# Nanobody replacements against a DUF370 protein

A phenylalanine projected from a helix of the target, a DUF370 domain-containing protein from Bacilli, with a glutamate beside it and a tyrosine one turn away. A nearby strand and loops completed the site, and the binder was a nanobody (VHH). The structures and binding effects described here all came from calculation, and none was measured.

Target sequence: MFIHLGGDTVVSLKDVIVILNFDLDGHLTVTQEFLAYCQSKRQVVYISEETPKTVIVTKDKVYYSPISSITLKRRAMLTPGFENGIEINGD

Starting nanobody: DVQLVESGGGLVQPGGSLRLSCAASESISSSTAMAWYRQGPGEQRELVAVILSRDRTFYADSVKGRFTISRDNAKNMVYLLMSNLRPEDTAVYYCNRLSRLPWGQGTQVTVSS

Predicted structure:
Amino acid sequence: MFIHLGGDTVVSLKDVIVILNFDLDGHLTVTQEFLAYCQSKRQVVYISEETPKTVIVTKDKVYYSPISSITLKRRAMLTPGFENGIEINGD
Amino acid sequence: DVQLVESGGGLVQPGGSLRLSCAASESISSSTAMAWYRQGPGEQRELVAVILSRDRTFYADSVKGRFTISRDNAKNMVYLLMSNLRPEDTAVYYCNRLSRLPWGQGTQVTVSS
Repeated sequence: MFIHLGGDTVVSLKDVIVILNFDLDGHLTVTQEFLAYCQSKRQVVYISEETPKTVIVTKDKVYYSPISSITLKRRAMLTPGFENGIEINGD
Repeated sequence: DVQLVESGGGLVQPGGSLRLSCAASESISSSTAMAWYRQGPGEQRELVAVILSRDRTFYADSVKGRFTISRDNAKNMVYLLMSNLRPEDTAVYYCNRLSRLPWGQGTQVTVSS
């Protein structure tokens, strides 16, 4: 099962580890130490030149997506297998 | 707000073991992602271990195979079992949610012969 992250980027839902949100001031809500860990292990991909609204950590990549966390949550919840522990972390 | 209290640190010889505990001032859902971090002398704080929903875990390379993160949902506790400790594991250890809370005081672990 797949989830669309914006542009022409589609990922397998099974590969999604966590979806990270930005706060009202435009900062990620997760600890910098966790973000650094994730990015040290993975290729970083910006899906578009628009200001990102979410960060999606997968097995091998970190995507910066223009799609809001609310939209991605809705897409994931409508997809079979969502109950398999995708961590959605946002404001 | 929620406060986190780390405990279980101490002085231990190389090769020894310790179990650290993390208690919240309020209930933490079993679906909340939790992590352990550490800050050694003169170093920046770094991630050590993460426990996600459904108890999926991730570890820094420096501790993989030696440390185990776990939790007890009935007690709202998160643990870090540290085995085969080395001098370079000497640090103040902190727990936090992945969605950051104010840092606690941490618990000192000192590995020295």

Residues were numbered sequentially along each chain, not by an antibody scheme. Each variant was built on and compared with the current lead, initially the starting nanobody.

## S99D

S99D in CDR3 was predicted to destabilize the complex. Ser99 had hydrogen-bonded to the target's Asn89, but the aspartate variant could not be placed reliably. The added negative charge may have suited this loop poorly.

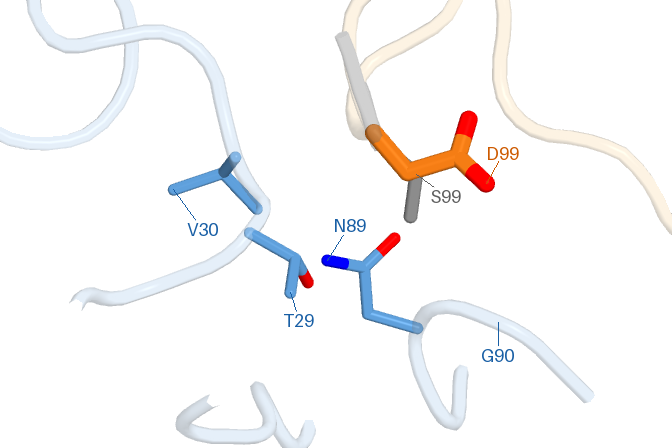
S99D near target Thr29, Val30 and Asn89, with the old side chain gray, the new one orange and target residues blue. In every panel, a dashed line is a polar contact in that particular model; the text follows the consensus of the predictions, so the two can differ.

## A33Y/R56V

The calculation strongly disfavored A33Y/R56V. Ala33 in CDR1 had rested against target Glu87 and hydrogen-bonded to it through its own backbone, while Arg56 in CDR2 had bonded to the backbone of target Ile17. No dependable arrangement emerged, and the two effects could not be separated.

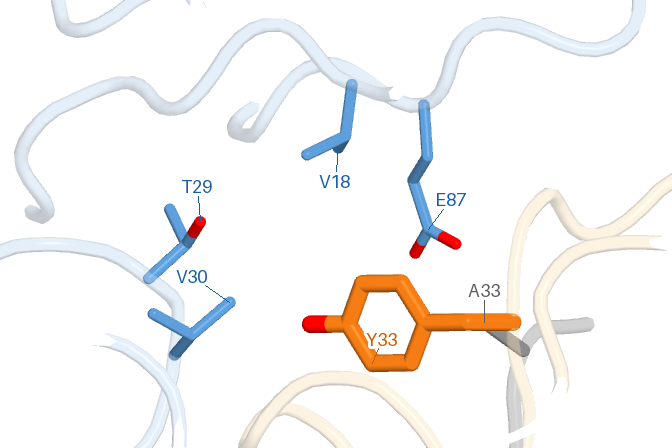
A33Y with target Val18, Thr29, Val30 and Glu87.

## T32Y/L52S

T32Y/L52S was predicted to be deleterious. Thr32 in CDR1 had only grazed target Glu87, and Leu52 in CDR2 had brushed target Ile17 and Glu87. Such light contacts explained little, and the variant's binding mode was uncertain.

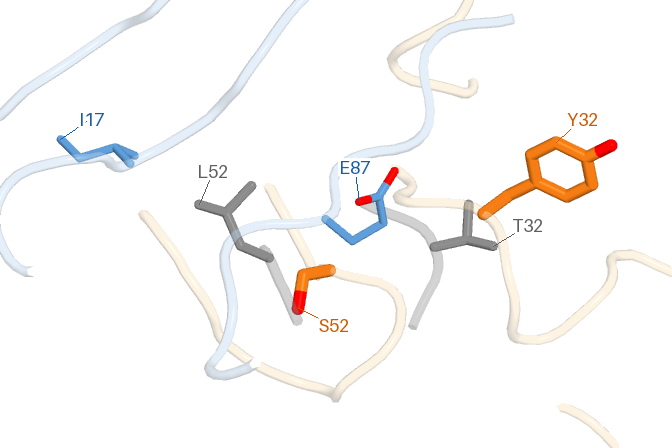
T32Y/L52S beside target Ile17 and Glu87.

## L98T/R100Y

The CDR3 pair L98T/R100Y was predicted to destabilize the complex greatly. Leu98 had lain against target Phe34 and shared a backbone hydrogen bond with target Thr31. Arg100 had formed a salt bridge to target Asp23 and hydrogen bonds to the target backbone at Leu28 and Thr29. The variant found no convincing placement, and either replacement could have been responsible.

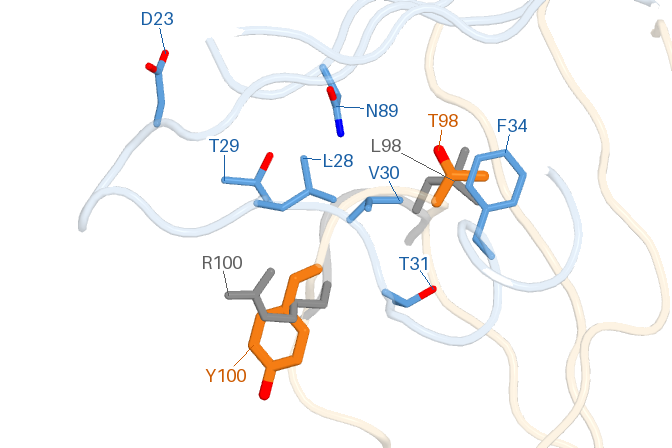
L98T/R100Y with target Asp23, Leu28 to Thr31, Phe34 and Asn89.

## A33Y/S53H

A33Y/S53H was disfavored by the calculation. Tyr33 reached target Val18 and Glu87, bonding to the latter's backbone. In CDR2, however, His53 merely leaned on target Gly85, giving up the serine's hydrogen bonds to that residue and Glu87. The lost polar bonds may have outweighed the added packing, though neither replacement was tested alone.

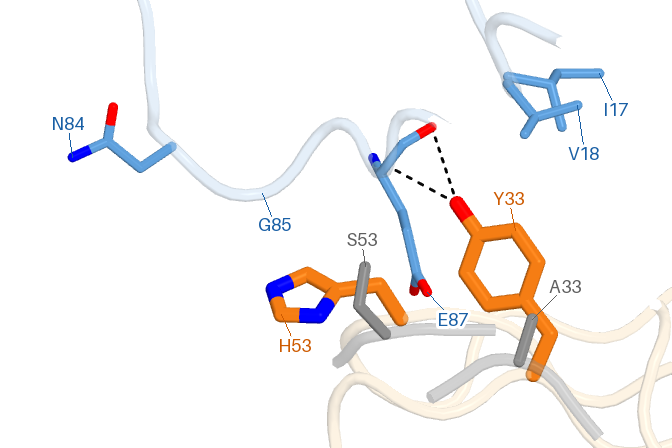
A33Y/S53H among target Ile17, Val18, Asn84, Gly85 and Glu87.

## A33S/L52F

A33S/L52F was predicted to stabilize the complex and became the current lead. Ser33 offered target Glu87 a side-chain hydrogen bond in place of the alanine's backbone bond. Phe52 settled against target Ile17, Val18 and Glu87, where leucine had made little contact. A hydroxyl suits a carboxylate and an aromatic ring suits a greasy strand, so both could have helped.

Elsewhere, the binder's Arg56, Phe58 and Ala60 gained packing on target Ile17, Phe34 and Tyr37, respectively. Its Tyr59 and Arg100 each lost a backbone hydrogen bond, and Trp103 left target Thr31.

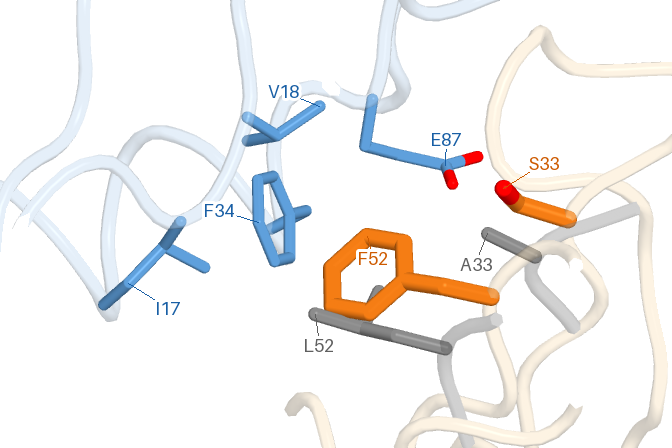
A33S/L52F with target Ile17, Val18, Phe34 and Glu87.

## F58I

F58I in CDR2 was predicted to be deleterious. The phenylalanine had spanned target Ile17, Phe34 and Tyr37, linking strand and helix. With isoleucine the nanobody bound differently, and this position met only target Ala36. The smaller side chain probably could not bridge the same surface.

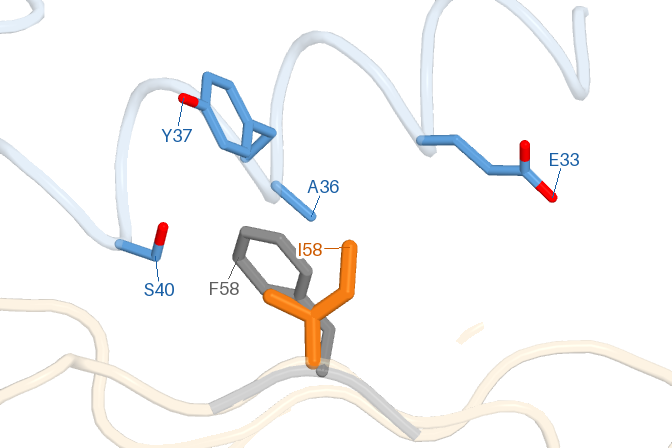
F58I near target Glu33, Ala36, Tyr37 and Ser40, with the old binder laid onto the new pose.

## L98V

L98V was strongly disfavored, and the modelled complex became unreliable. In the current lead, Leu98 had nestled among target Val30, Phe34 and Asn89 while its backbone paired with target Thr31. Valine, though also hydrophobic, is shorter and branches nearer the backbone, which may have spoiled that fit.

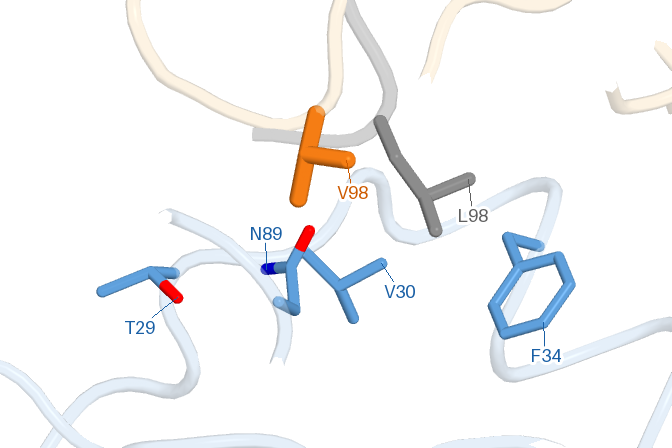
L98V laid onto the earlier pose, near target Thr29, Val30, Phe34 and Asn89.

## R56Y

A large predicted destabilization followed R56Y. Arg56 had both lain along target Ile17 and hydrogen-bonded to its backbone. The variant had no trustworthy docking geometry, perhaps because a rigid ring could not copy arginine's flexible reach.

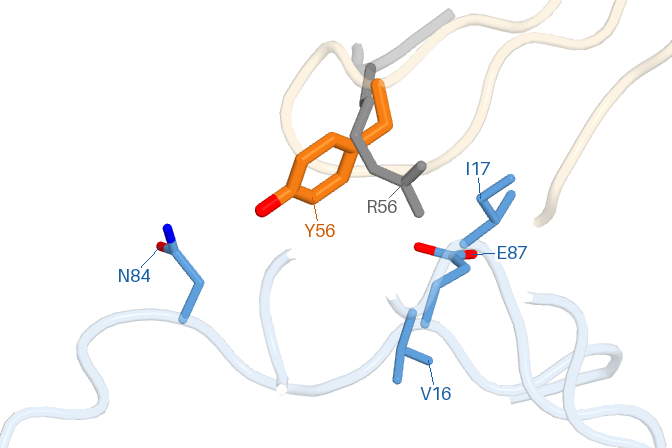
R56Y laid onto the earlier pose, near target Val16, Ile17, Asn84 and Glu87.

## R56V

R56V, now on its own, was predicted to be highly deleterious. Valine kept neither of the arginine's interactions with target Ile17 and made no lasting contact. The binder's Phe52 gained target Phe34 and its Trp103 regained target Thr31, evidently without compensating. Both replacements at position 56 suggested a need for a long hydrogen-bond donor.

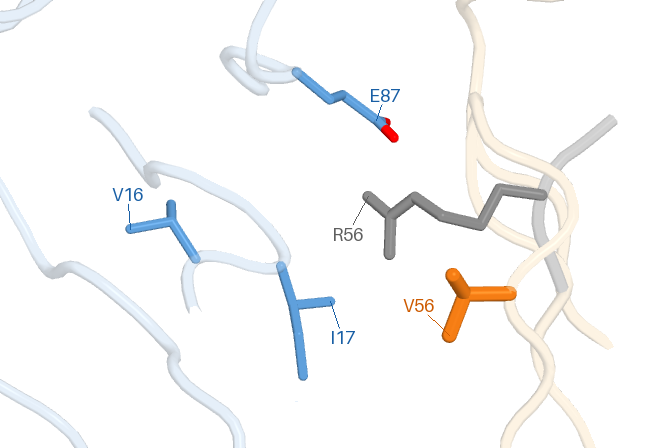
R56V beside target Val16, Ile17 and Glu87.

## L101R

The calculation favored L101R in CDR3, and it was carried forward. Neither side chain touched the target consistently, so any benefit was presumably indirect. The neighboring Arg100 gained bonds to target Asp23, Leu28 and Thr29 like those in the starting design, while Arg56 stopped packing against target Ile17.

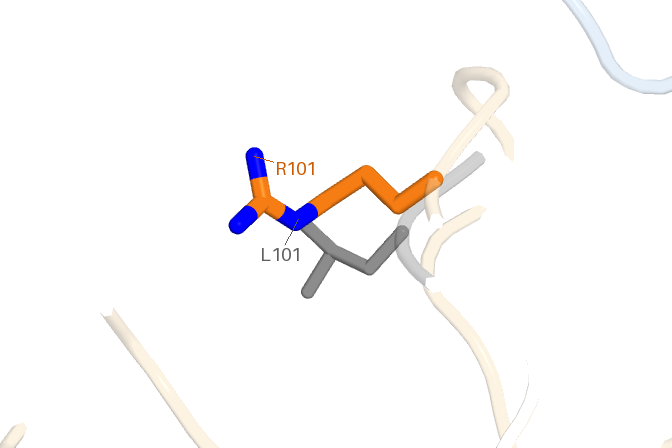
L101R, with no target residue close enough to be drawn.

## Y59V

Y59V in CDR2 was predicted to destabilize the complex severely. Tyr59 had only skimmed the target's Tyr37, and valine made no persistent contact. The adjacent Phe58, however, lost target Ile17 and Phe34, even as Phe52 gained the latter. The tyrosine may have helped hold its neighbor in position.

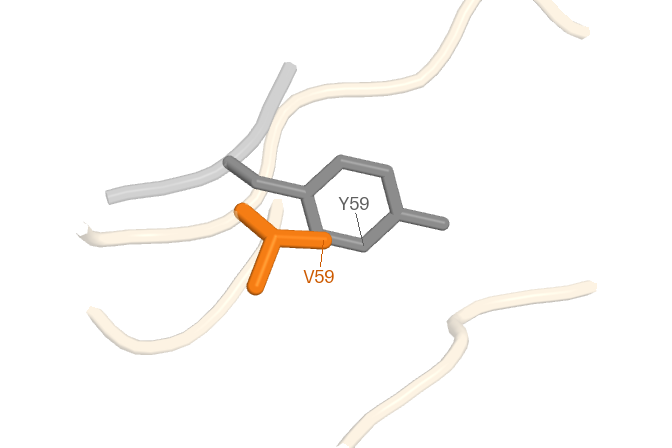
Y59V, with no target residue near enough to appear.

## R100G

R100G was predicted to be beneficial and joined the current lead. Glycine surrendered the salt bridge to target Asp23, the bonds to target Leu28 and Thr29, and the packing on target Val30 and Thr31, keeping only a faint touch on Thr31. The binder's Ser99 also lost target Asn89, while Trp103 returned to target Thr31.

The contacts did not explain the gain, although glycine may have relieved strain in CDR3. A residue with many contacts had proved dispensable in the model.

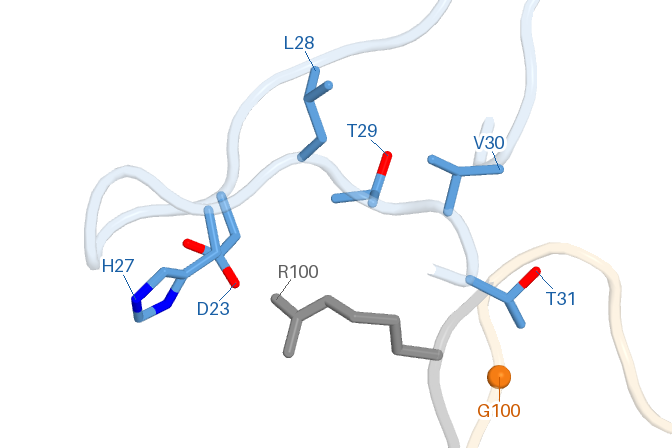
R100G with target Asp23 and His27 to Thr31.

## F52Y

F52Y was heavily disfavored, leaving the nanobody's position unresolved. Phe52 had fitted against target Ile17, Val18 and Glu87. Tyrosine added only a hydroxyl, which may have lacked room or been costly to bury against the nonpolar strand.

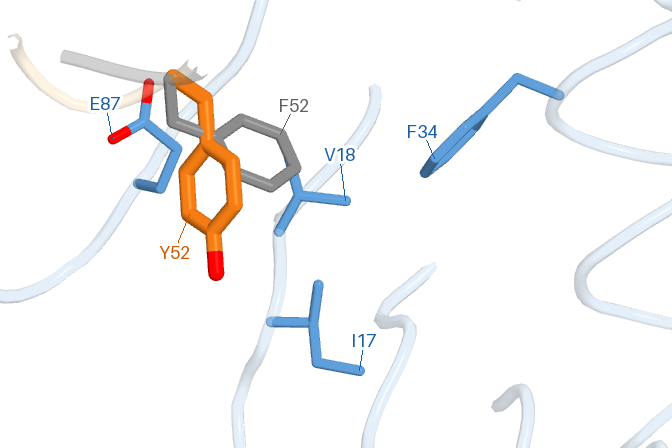
F52Y laid onto the earlier pose, near target Ile17, Val18, Phe34 and Glu87.

## F58I again

On the updated lead, F58I was predicted to be strongly deleterious. The nanobody shifted, and isoleucine kept target Tyr37 but lost Ile17 and Phe34. The binder's Ala60 also lost its packing on that tyrosine, and Asp61 its backbone hydrogen bond to it.

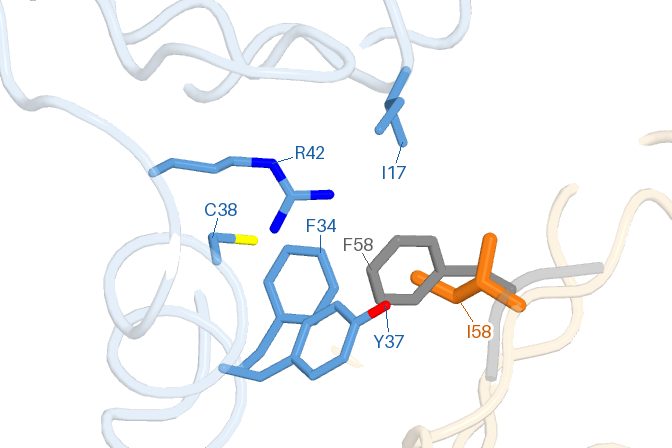
F58I with target Ile17, Phe34, Tyr37, Cys38 and Arg42.

## L98Y

L98Y was predicted to destabilize the complex markedly, and no credible structure resulted. The bulky, polar-tipped ring may have crowded the space that leucine had filled between target Val30, Phe34 and Asn89.

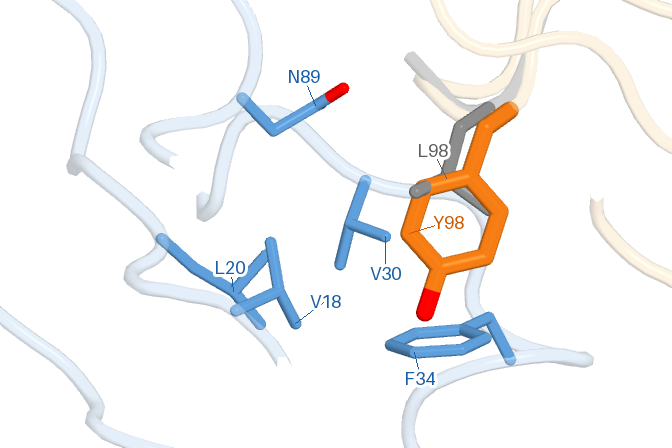
L98Y laid onto the earlier pose, near target Val18, Leu20, Val30, Phe34 and Asn89.

## L98S

The calculation also strongly disfavored L98S, again without a reliable placement. Small, polar serine probably left target Val30 and Phe34 poorly covered. Together, the single replacements at position 98 suggested that both shape and hydrophobicity mattered.

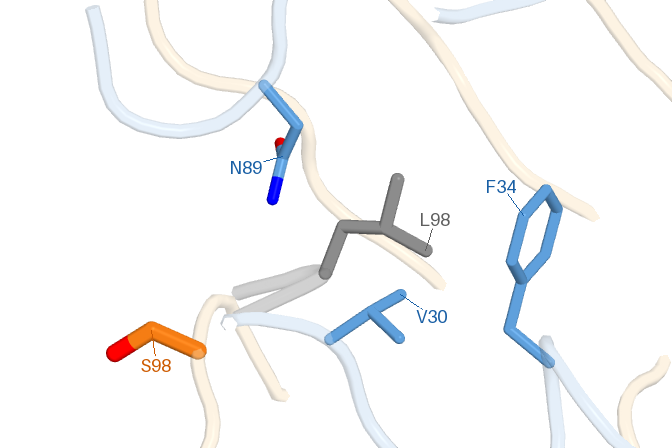
L98S laid onto the earlier pose, near target Val30, Phe34 and Asn89.

## F58V

F58V was predicted to be deleterious. Like isoleucine on this lead, valine reached target Tyr37 but neither Ile17 nor Phe34, and the binder's Ala60 and Asp61 lost the same contacts. Hydrophobicity alone apparently could not replace the breadth of the ring.

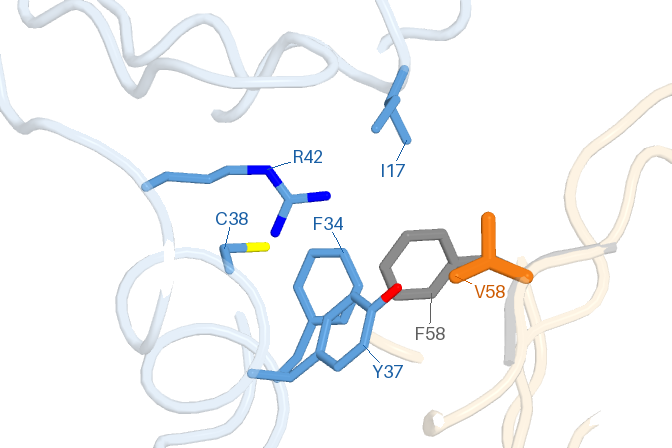
F58V with target Ile17, Phe34, Tyr37, Cys38 and Arg42.

## What the predictions favored

The best design carried A33S/L52F/R100G/L101R. It was predicted to be far more favorable than the start, with a confidently modelled interface.

Final nanobody: DVQLVESGGGLVQPGGSLRLSCAASESISSSTSMAWYRQGPGEQRELVAVIFSRDRTFYADSVKGRFTISRDNAKNMVYLLMSNLRPEDTAVYYCNRLSGRPWGQGTQVTVSS

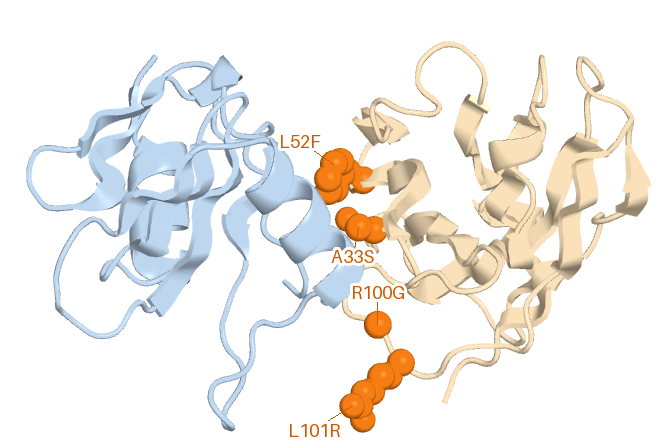
The final complex, with the target pale blue, the binder pale orange and side chains that differ from the start as orange spheres.

The predictions favored close-fitting hydrophobic cover around target Phe34 and the nearby strand. The binder's Leu98 covered Val30 and Phe34, its Phe58 bridged Ile17, Phe34 and Tyr37, and its Phe52 covered Ile17 and Val18.

Polar partners surrounded this core. The binder's Ser33 and Ser53 hydrogen-bonded to target Glu87, while Arg56 formed a salt bridge with it and bonded to the Ile17 backbone. Framework contacts, never varied, included Tyr37 with target Thr31, Leu47 with target Phe34, and salt bridges from Arg45 and Asp61 to target Glu33 and Lys41. In CDR3, glycine at 100 and arginine at 101 were favored despite little direct contact.

The calculations argued against resizing Leu98, shrinking Phe58, adding a hydroxyl to Phe52 or placing aspartate at 99. They also disfavored trading Arg56 for tyrosine or valine, and Tyr59, slight as its own contact was, for valine.